# Reshaping a nanobody against a ribonuclease P protein

Target, the ribonuclease P protein component from Spirochaetaceae: MKENLTKNERLGKKSDLNRIFANGNTSKCYGAKILFLKSSLTYSRFAITIVRKFGNAVERNYTKRIFREFFRKQKFSIKESYDIVFVVYPGDFSYQNRLEQFNLLIKRANLVKSH

Starting nanobody: QVQLQESGGGLVQAGGSLRLSCAASGRNTDNLVIGWFRQAPGKEREFVAAIDLILGRTKYVDSVKGRFTISRDNSKNTVYLEMNSLKPEDTAVYYCGAEYFPDDGLISLNAISYWGQGTQVTVSS

Predicted structure:
Amino acid sequence: MKENLTKNERLGKKSDLNRIFANGNTSKCYGAKILFLKSSLTYSRFAITIVRKFGNAVERNYTKRIFREFFRKQKFSIKESYDIVFVVYPGDFSYQNRLEQFNLLIKRANLVKSH
Amino acid sequence: QVQLQESGGGLVQAGGSLRLSCAASGRNTDNLVIGWFRQAPGKEREFVAAIDLILGRTKYVDSVKGRFTISRDNSKNTVYLEMNSLKPEDTAVYYCGAEYFPDDGLISLNAISYWGQGTQVTVSS
Repeated sequence: MKENLTKNERLGKKSDLNRIFANGNTSKCYGAKILFLKSSLTYSRFAITIVRKFGNAVERNYTKRIFREFFRKQKFSIKESYDIVFVVYPGDFSYQNRLEQFNLLIKRANLVKSH
Repeated sequence: QVQLQESGGGLVQAGGSLRLSCAASGRNTDNLVIGWFRQAPGKEREFVAAIDLILGRTKYVDSVKGRFTISRDNSKNTVYLEMNSLKPEDTAVYYCGAEYFPDDGLISLNAISYWGQGTQVTVSS
């Protein structure tokens, strides 16, 4: 199966995001936080939210792109049937720092599949 | 699930001051952008000021810059609008509005998911 994010795997609706922020479980680390909520779908959905004060448009688009890539590459190891939102805070964070943030948050949220 | 409660409205003479409060309750309120809006009789509701509760960044409509100050309390999810040098054209019902991480920072009314009930501000000439 390809590592692409399909249209159905995106959280784009404002009502979905509000539901997750209003009701979701939360874990955080330095520089980022995850919100997650069990859904009735058979697959998980993903979104990234970047604080408006964060960099210029190029920096924001790059950060969104790398988090989407992290999810895309790991989605078969992540539990199904969750709506997942990453909140990314500003800071001098490398690609490797952001990958560590992603992995730590998925682990803290208990979203890694069991064997 | 997010609830907003305004207070602090009233009647004041032109040139006077008022302080409005908005108390937010609910989950993940630190991810809210909270703003003040106003609606004068016969007019559409308009943006006044907003504050990002994560980073504390503020934004104002031009007509209130230098006269109004939006702020937040350090340990509670309460936002204040300090209104100085009030003018008769500031007369309106003032509403607290909030949204989780709006793309436009609450400038558009369509971005708002949560509204308070409003508080009347009347500025006499």

The nanobody's three binding loops, the CDRs, meet a hydrophobic patch around target Phe21 and Val51, flanked by lysines and arginines. Numbering runs sequentially along each chain, without an antibody scheme. All structures are computed, and every binding verdict is a prediction from the modeled interface, not a measurement. Each mutant is compared with the baseline, the best design so far.

## F101R + N110Y

Problem: In CDR3, Phe101 rests on target Phe21, Val51 and Val87, while Asn110 grazes target Lys14. How do arginine and tyrosine compare?

Solution: Predicted affinity falls, and no reliable pose emerges. Arginine may be unwelcome near this positively charged surface, though either substitution could be responsible.

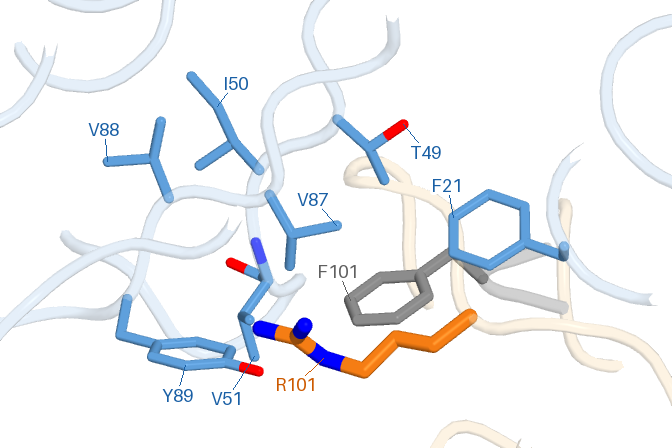
F101R overlaid on the earlier pose near target Phe21, Val51 and Val87, with the old side chain gray, the new one orange and target residues blue. Throughout, dashed lines are the polar contacts of just the one model drawn; the text goes by what most predictions agree on, which may be fewer bonds.

## R27Y + Y100N + I112V

Problem: CDR1's Arg27 hydrogen-bonds to the backbone of target Asn23 and Gly24. Tyr100 covers target Asn18, Phe21 and Ala22, and Ile112 brushes target Lys14. What does replacing all three do?

Solution: The mutant comes out behind in the prediction, with an uncertain pose. Losing arginine's hydrogen bonds or tyrosine's ring could explain it.

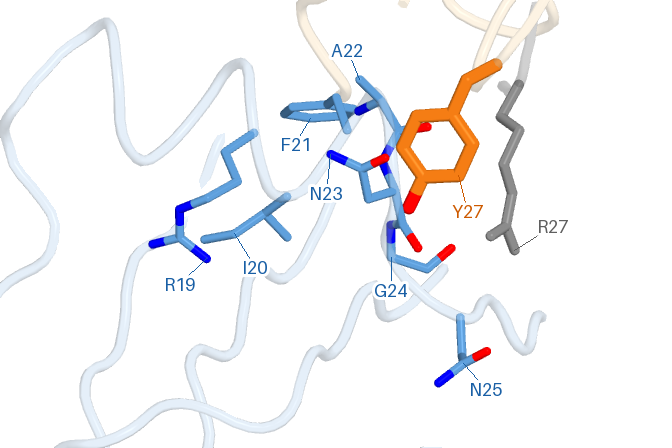
R27Y overlaid on the earlier pose near target Ala22, Asn23 and Gly24.

## Y100W + I107V

Problem: Tyr100 lies against target Asn18, Phe21 and Ala22, while Ile107 has no steady contact. What about a larger ring and a shorter branch?

Solution: Predicted affinity rises, making this the baseline. Trp100 meets the same residues, probably covering them more fully, and Val107 grazes target Arg52. The binder's Asp103 gains a salt bridge to target Lys64, while its Asp30 loses one to target Lys33.

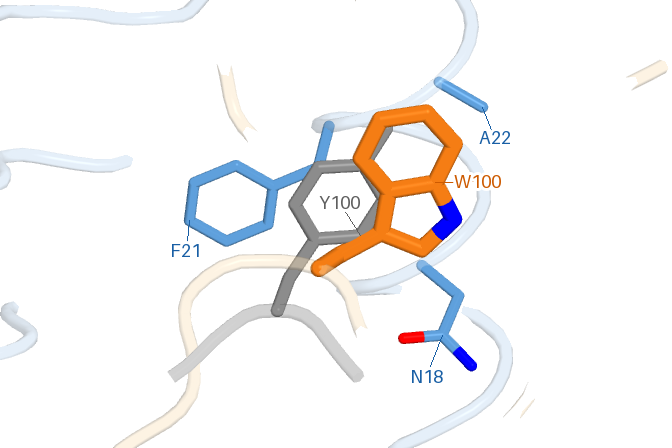
Y100W beside target Asn18, Phe21 and Ala22.

## N31K + R57G

Problem: Asn31 touches target Phe21 and hydrogen-bonds to target Lys33. CDR2's Arg57 skims target Arg52 and Lys53. How do lysine and glycine fare?

Solution: Predicted affinity falls sharply, leaving no dependable pose. Lys31 would put a positive charge where target Lys33 had a partner, and glycine may loosen CDR2.

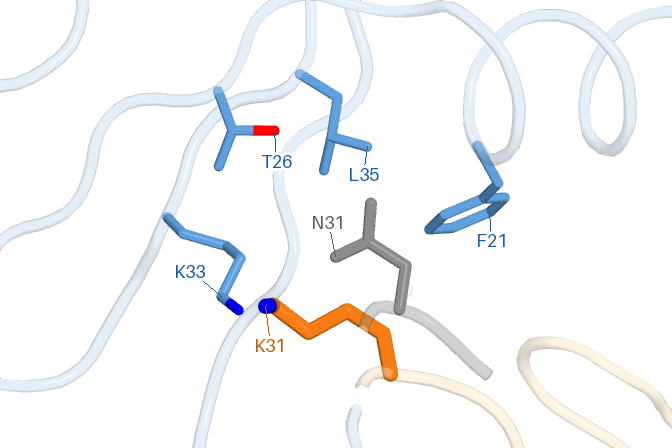
N31K near target Phe21, Thr26 and Lys33.

## R57K + F101L

Problem: Arg57 lightly touches target Arg52 and Lys53, and Phe101 sits on the hydrophobic patch. Do conservative substitutions matter?

Solution: Predicted affinity is essentially unchanged, and the baseline stays. Lys57 still grazes target Lys53, and Leu101 only brushes the patch, suggesting that the ring at 101 is dispensable.

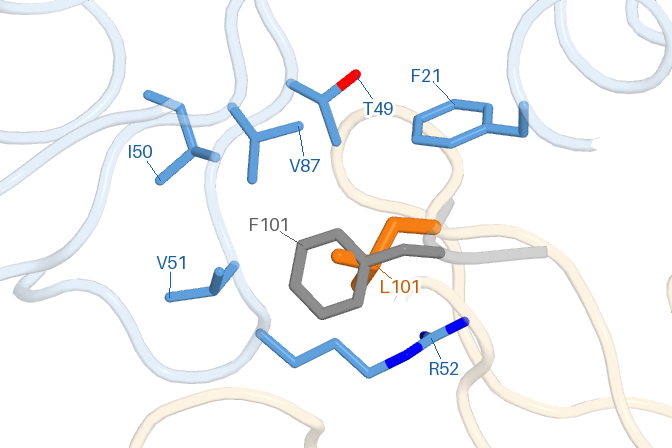
F101L near target Phe21, Thr49, Val51 and Val87.

## D52R + P102F

Problem: The binder's Asp52 just reaches target Val51, and Pro102 just reaches target Thr49. What happens with larger side chains?

Solution: Predicted affinity increases, and both substitutions carry forward. Phe102 nestles against target Leu17, Phe21, Ile48 and Thr49, taking over the Phe21 contact from the binder's Phe101. This burial is the likelier cause, since the new arginine makes only glancing contacts.

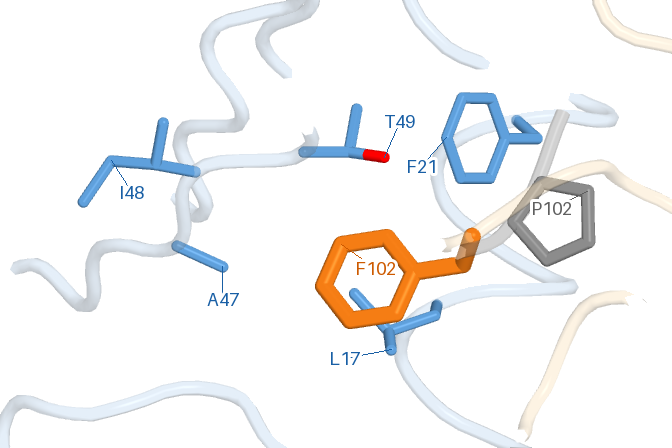
P102F among target Leu17, Phe21, Ile48 and Thr49.

## R57S + F101D

Problem: Arg57 sits near the like charge of target Arg52, and Phe101 now leans on target Val51. How do serine and aspartate compare?

Solution: Predicted affinity rises sharply, giving a new baseline. Ser57 touches target Lys53 and hydrogen-bonds to the backbone of target Phe54, against which the binder's Ala50, Arg52 and Lys59 now settle. Asp101 makes little contact. Easing charge repulsion plausibly lets CDR2 close in, though neither substitution is tested alone.

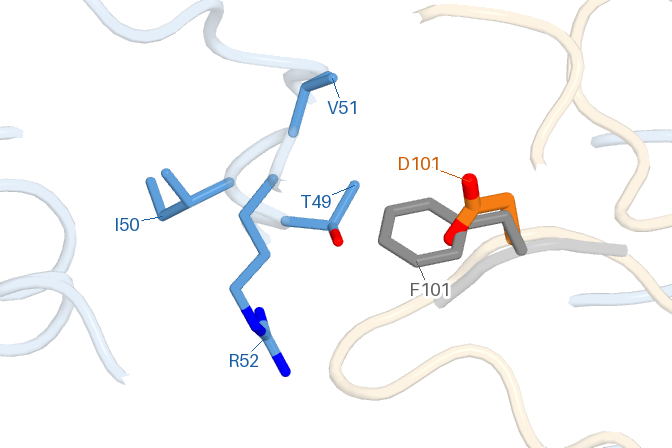
F101D near target Thr49, Val51 and Arg52.

## D104S + L109E + S113T

Problem: Asp104 forms salt bridges with target Arg52 and Arg60, Leu109 has no stable contact, and Ser113 hydrogen-bonds to target Asn18. What does changing this trio do?

Solution: The mutant comes out ahead in the prediction and becomes the baseline. The replaced residues' polar contacts vanish, and Glu109 finds no partner. The gain may be indirect: Phe102 now reaches target Val85, and Asp103 adds a hydrogen bond to target Thr49.

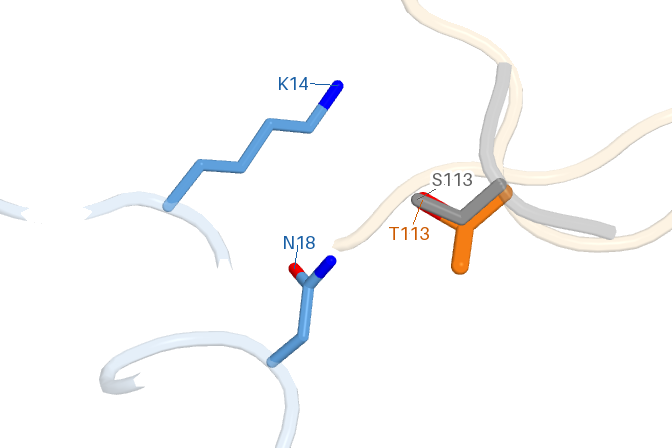
S113T beside target Lys14 and Asn18.

## R52Y + D101N + T113E

Problem: Despite their like charges, the binder's Arg52 hydrogen-bonds to the backbone of target Arg52, and it also presses on target Lys53 and Phe54. Asp101 skims target Phe21 and Thr49, and Thr113 skims target Lys14 and Asn18. What if the charges are redistributed?

Solution: Predicted affinity decreases steeply, although Glu113 forms a salt bridge with target Lys14. Tyr52 touches only target Arg52, Asn101 contributes little contact, and Ser57 loses its hydrogen bond. A weakened CDR2 hold probably outweighs the new bridge.

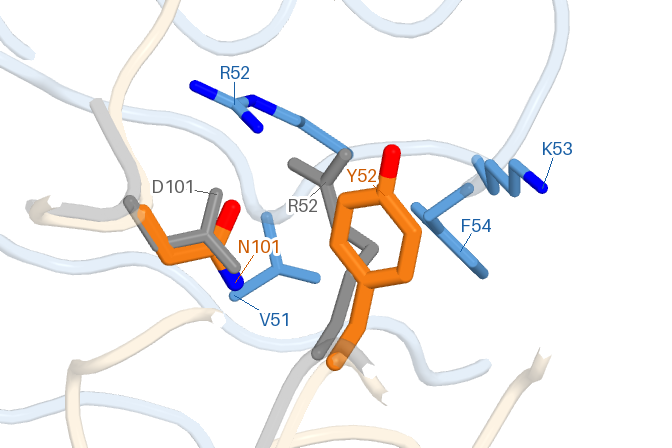
R52Y and D101N near target Val51, Arg52, Lys53 and Phe54.

## S57Y + W100Y

Problem: Ser57 bonds to the backbone of target Phe54, and Trp100 covers target Asn18, Phe21 and Ala22. How does tyrosine do at both positions?

Solution: Predicted affinity falls. Tyr57 lies against target Arg52 and Lys53 without the hydrogen bond, and Tyr100 drops its contact with target Asn18. Either loss could matter.

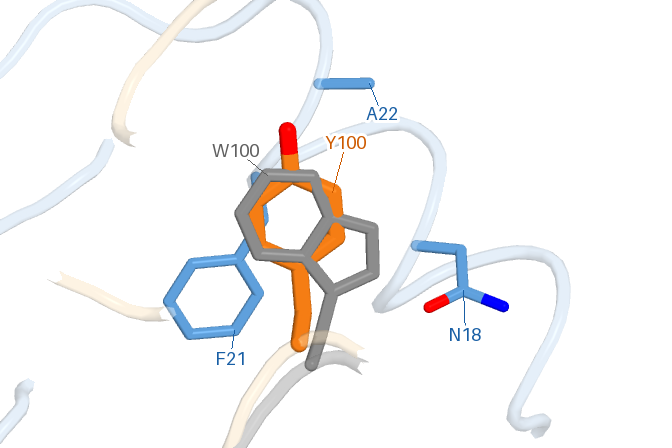
W100Y beside target Asn18, Phe21 and Ala22.

## R52D + W100Y

Problem: The binder's Arg52 engages target Arg52 through Phe54, and Trp100 rests on target Asn18, Phe21 and Ala22. What does restoring the starting residues do?

Solution: The mutant comes out far behind in the prediction. Tyr100 keeps those contacts, but Asp52 touches only target Arg52, and CDR1 sheds hydrogen bonds. Arginine's reach and backbone bond appear more useful here than an opposite charge.

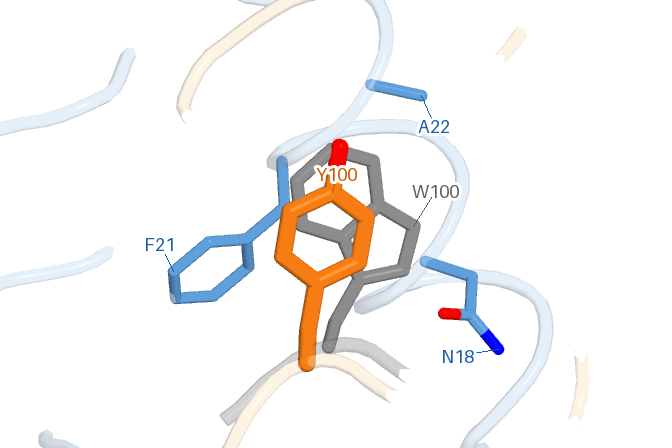
W100Y with target Asn18, Phe21 and Ala22.

## I51W + I54L

Problem: In CDR2, Ile51 grazes target Phe54, while Ile54 fits against target Val51 and Tyr89. What about other hydrophobic shapes?

Solution: Predicted affinity decreases greatly. Neither new residue holds a steady contact. Bulky tryptophan may distort the loop, or leucine's different branching may spoil the fit.

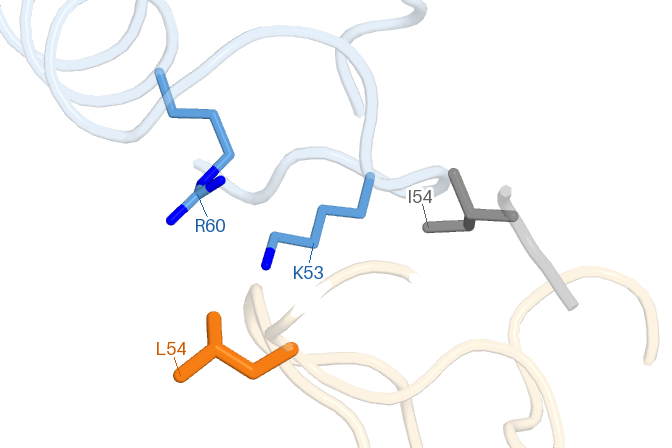
I54L near target Lys53 and Arg60, with the old binder laid onto the new pose.

## R27M + K59T + F102N

Problem: Arg27 hydrogen-bonds to target Gly24 and Asn25, Lys59 leans on target Phe54, and Phe102 fills a pocket around target Leu17 and Phe21. How do methionine, threonine and asparagine compare?

Solution: Predicted affinity falls a long way. Met27 touches target Asn23 without hydrogen bonds, Thr59 loses contact, and Asn102 merely brushes target Thr49 and Ile50. All three loops give something up, so the blame is probably shared.

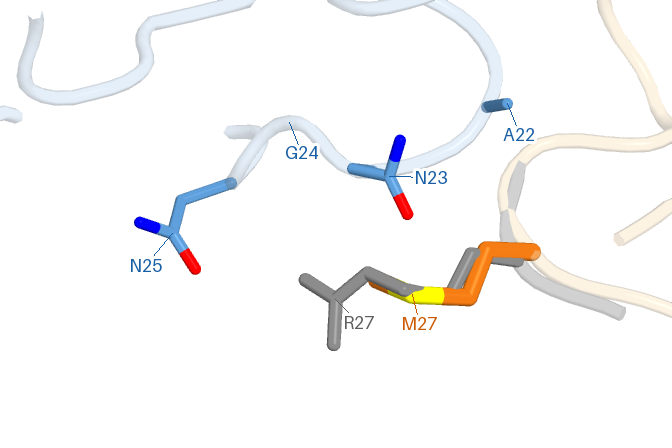
R27M near target Asn23, Gly24 and Asn25.

## D101Y + F102N

Problem: Asp101 grazes target Phe21 and Thr49, while Phe102 occupies the pocket. What if the aromatic ring moves one position earlier?

Solution: The prediction puts this mutant far behind. Tyr101 lies along target Thr49 to Val51 and bonds to the target backbone, but Asn102 vacates the pocket and Asp103 loses its bonds to target Thr49. A neighboring ring apparently cannot replace the buried one.

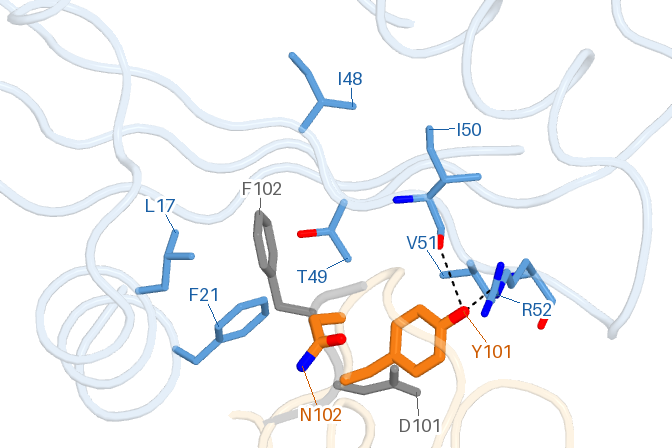
D101Y and F102N near target Leu17, Phe21, Thr49 and Val51.

## R27M + L55N

Problem: Arg27 engages target Asn23 through Asn25, and Leu55 rests on target Val51 and Arg52. What happens when the first turns nonpolar and the second polar?

Solution: Predicted affinity decreases sharply and the pose shifts. Neither new residue keeps a steady contact, suggesting that one or both originals help hold the binder in place.

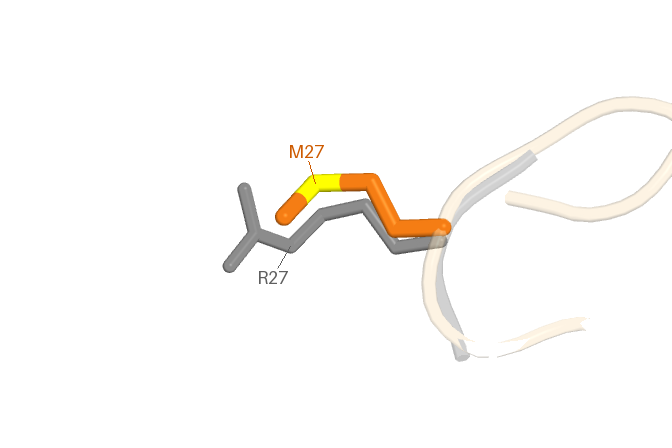
R27M with the old binder laid onto the new pose and no target residues drawn.

## T58I + G105P

Problem: Thr58 brushes target Phe54, and Gly105 brushes target Arg52 and Phe54. How do isoleucine and proline fare?

Solution: Predicted affinity falls. Ile58 loses contact, Pro105 only grazes target Arg52, and the binder's Arg52 loses its backbone bond. Proline's rigidity may disturb how the loops sit together.

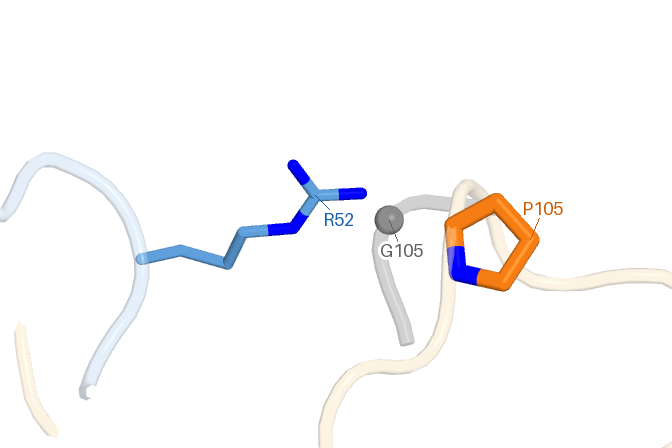
G105P beside target Arg52.

## What this target wants

The best design is the D104S + L109E + S113T mutant, which also carries D52R + R57S + Y100W + F101D + P102F + I107V. It has a confidently modeled interface and far higher predicted affinity than the start.

Final sequence: QVQLQESGGGLVQAGGSLRLSCAASGRNTDNLVIGWFRQAPGKEREFVAAIRLILGSTKYVDSVKGRFTISRDNSKNTVYLEMNSLKPEDTAVYYCGAEWDFDSGLVSENAITYWGQGTQVTVSS

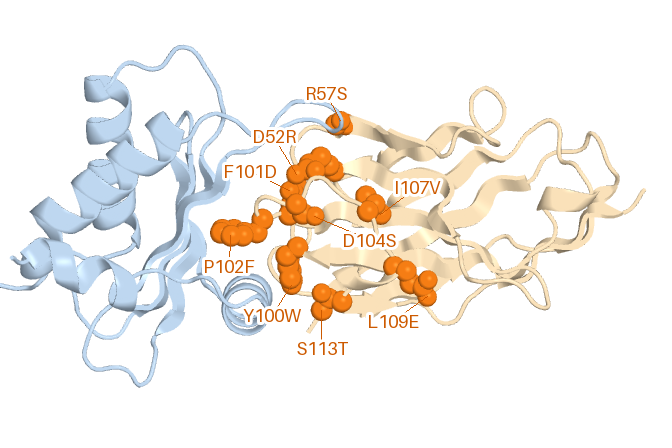
The final complex, with the target pale blue, the binder pale orange and side chains that differ from the start as orange spheres.

In CDR3, the predictions favor tryptophan at 100 over target Phe21, phenylalanine at 102 in the adjacent pocket, and aspartate at both 101 and 103, the latter pairing with target Lys64. In CDR2, they favor long arginine at 52 and small, polar serine at 57 bonding to the target backbone, with hydrophobic Ile54 and Leu55 around target Val51. In CDR1, they favor keeping the hydrogen-bonding Arg27 and Asn31.

They argue against a small polar residue at 102, extra bulk at 51 or 57, proline at 105, and trading close packing for charge matching alone. Because substitutions always came in groups, each single-position preference remains an inference.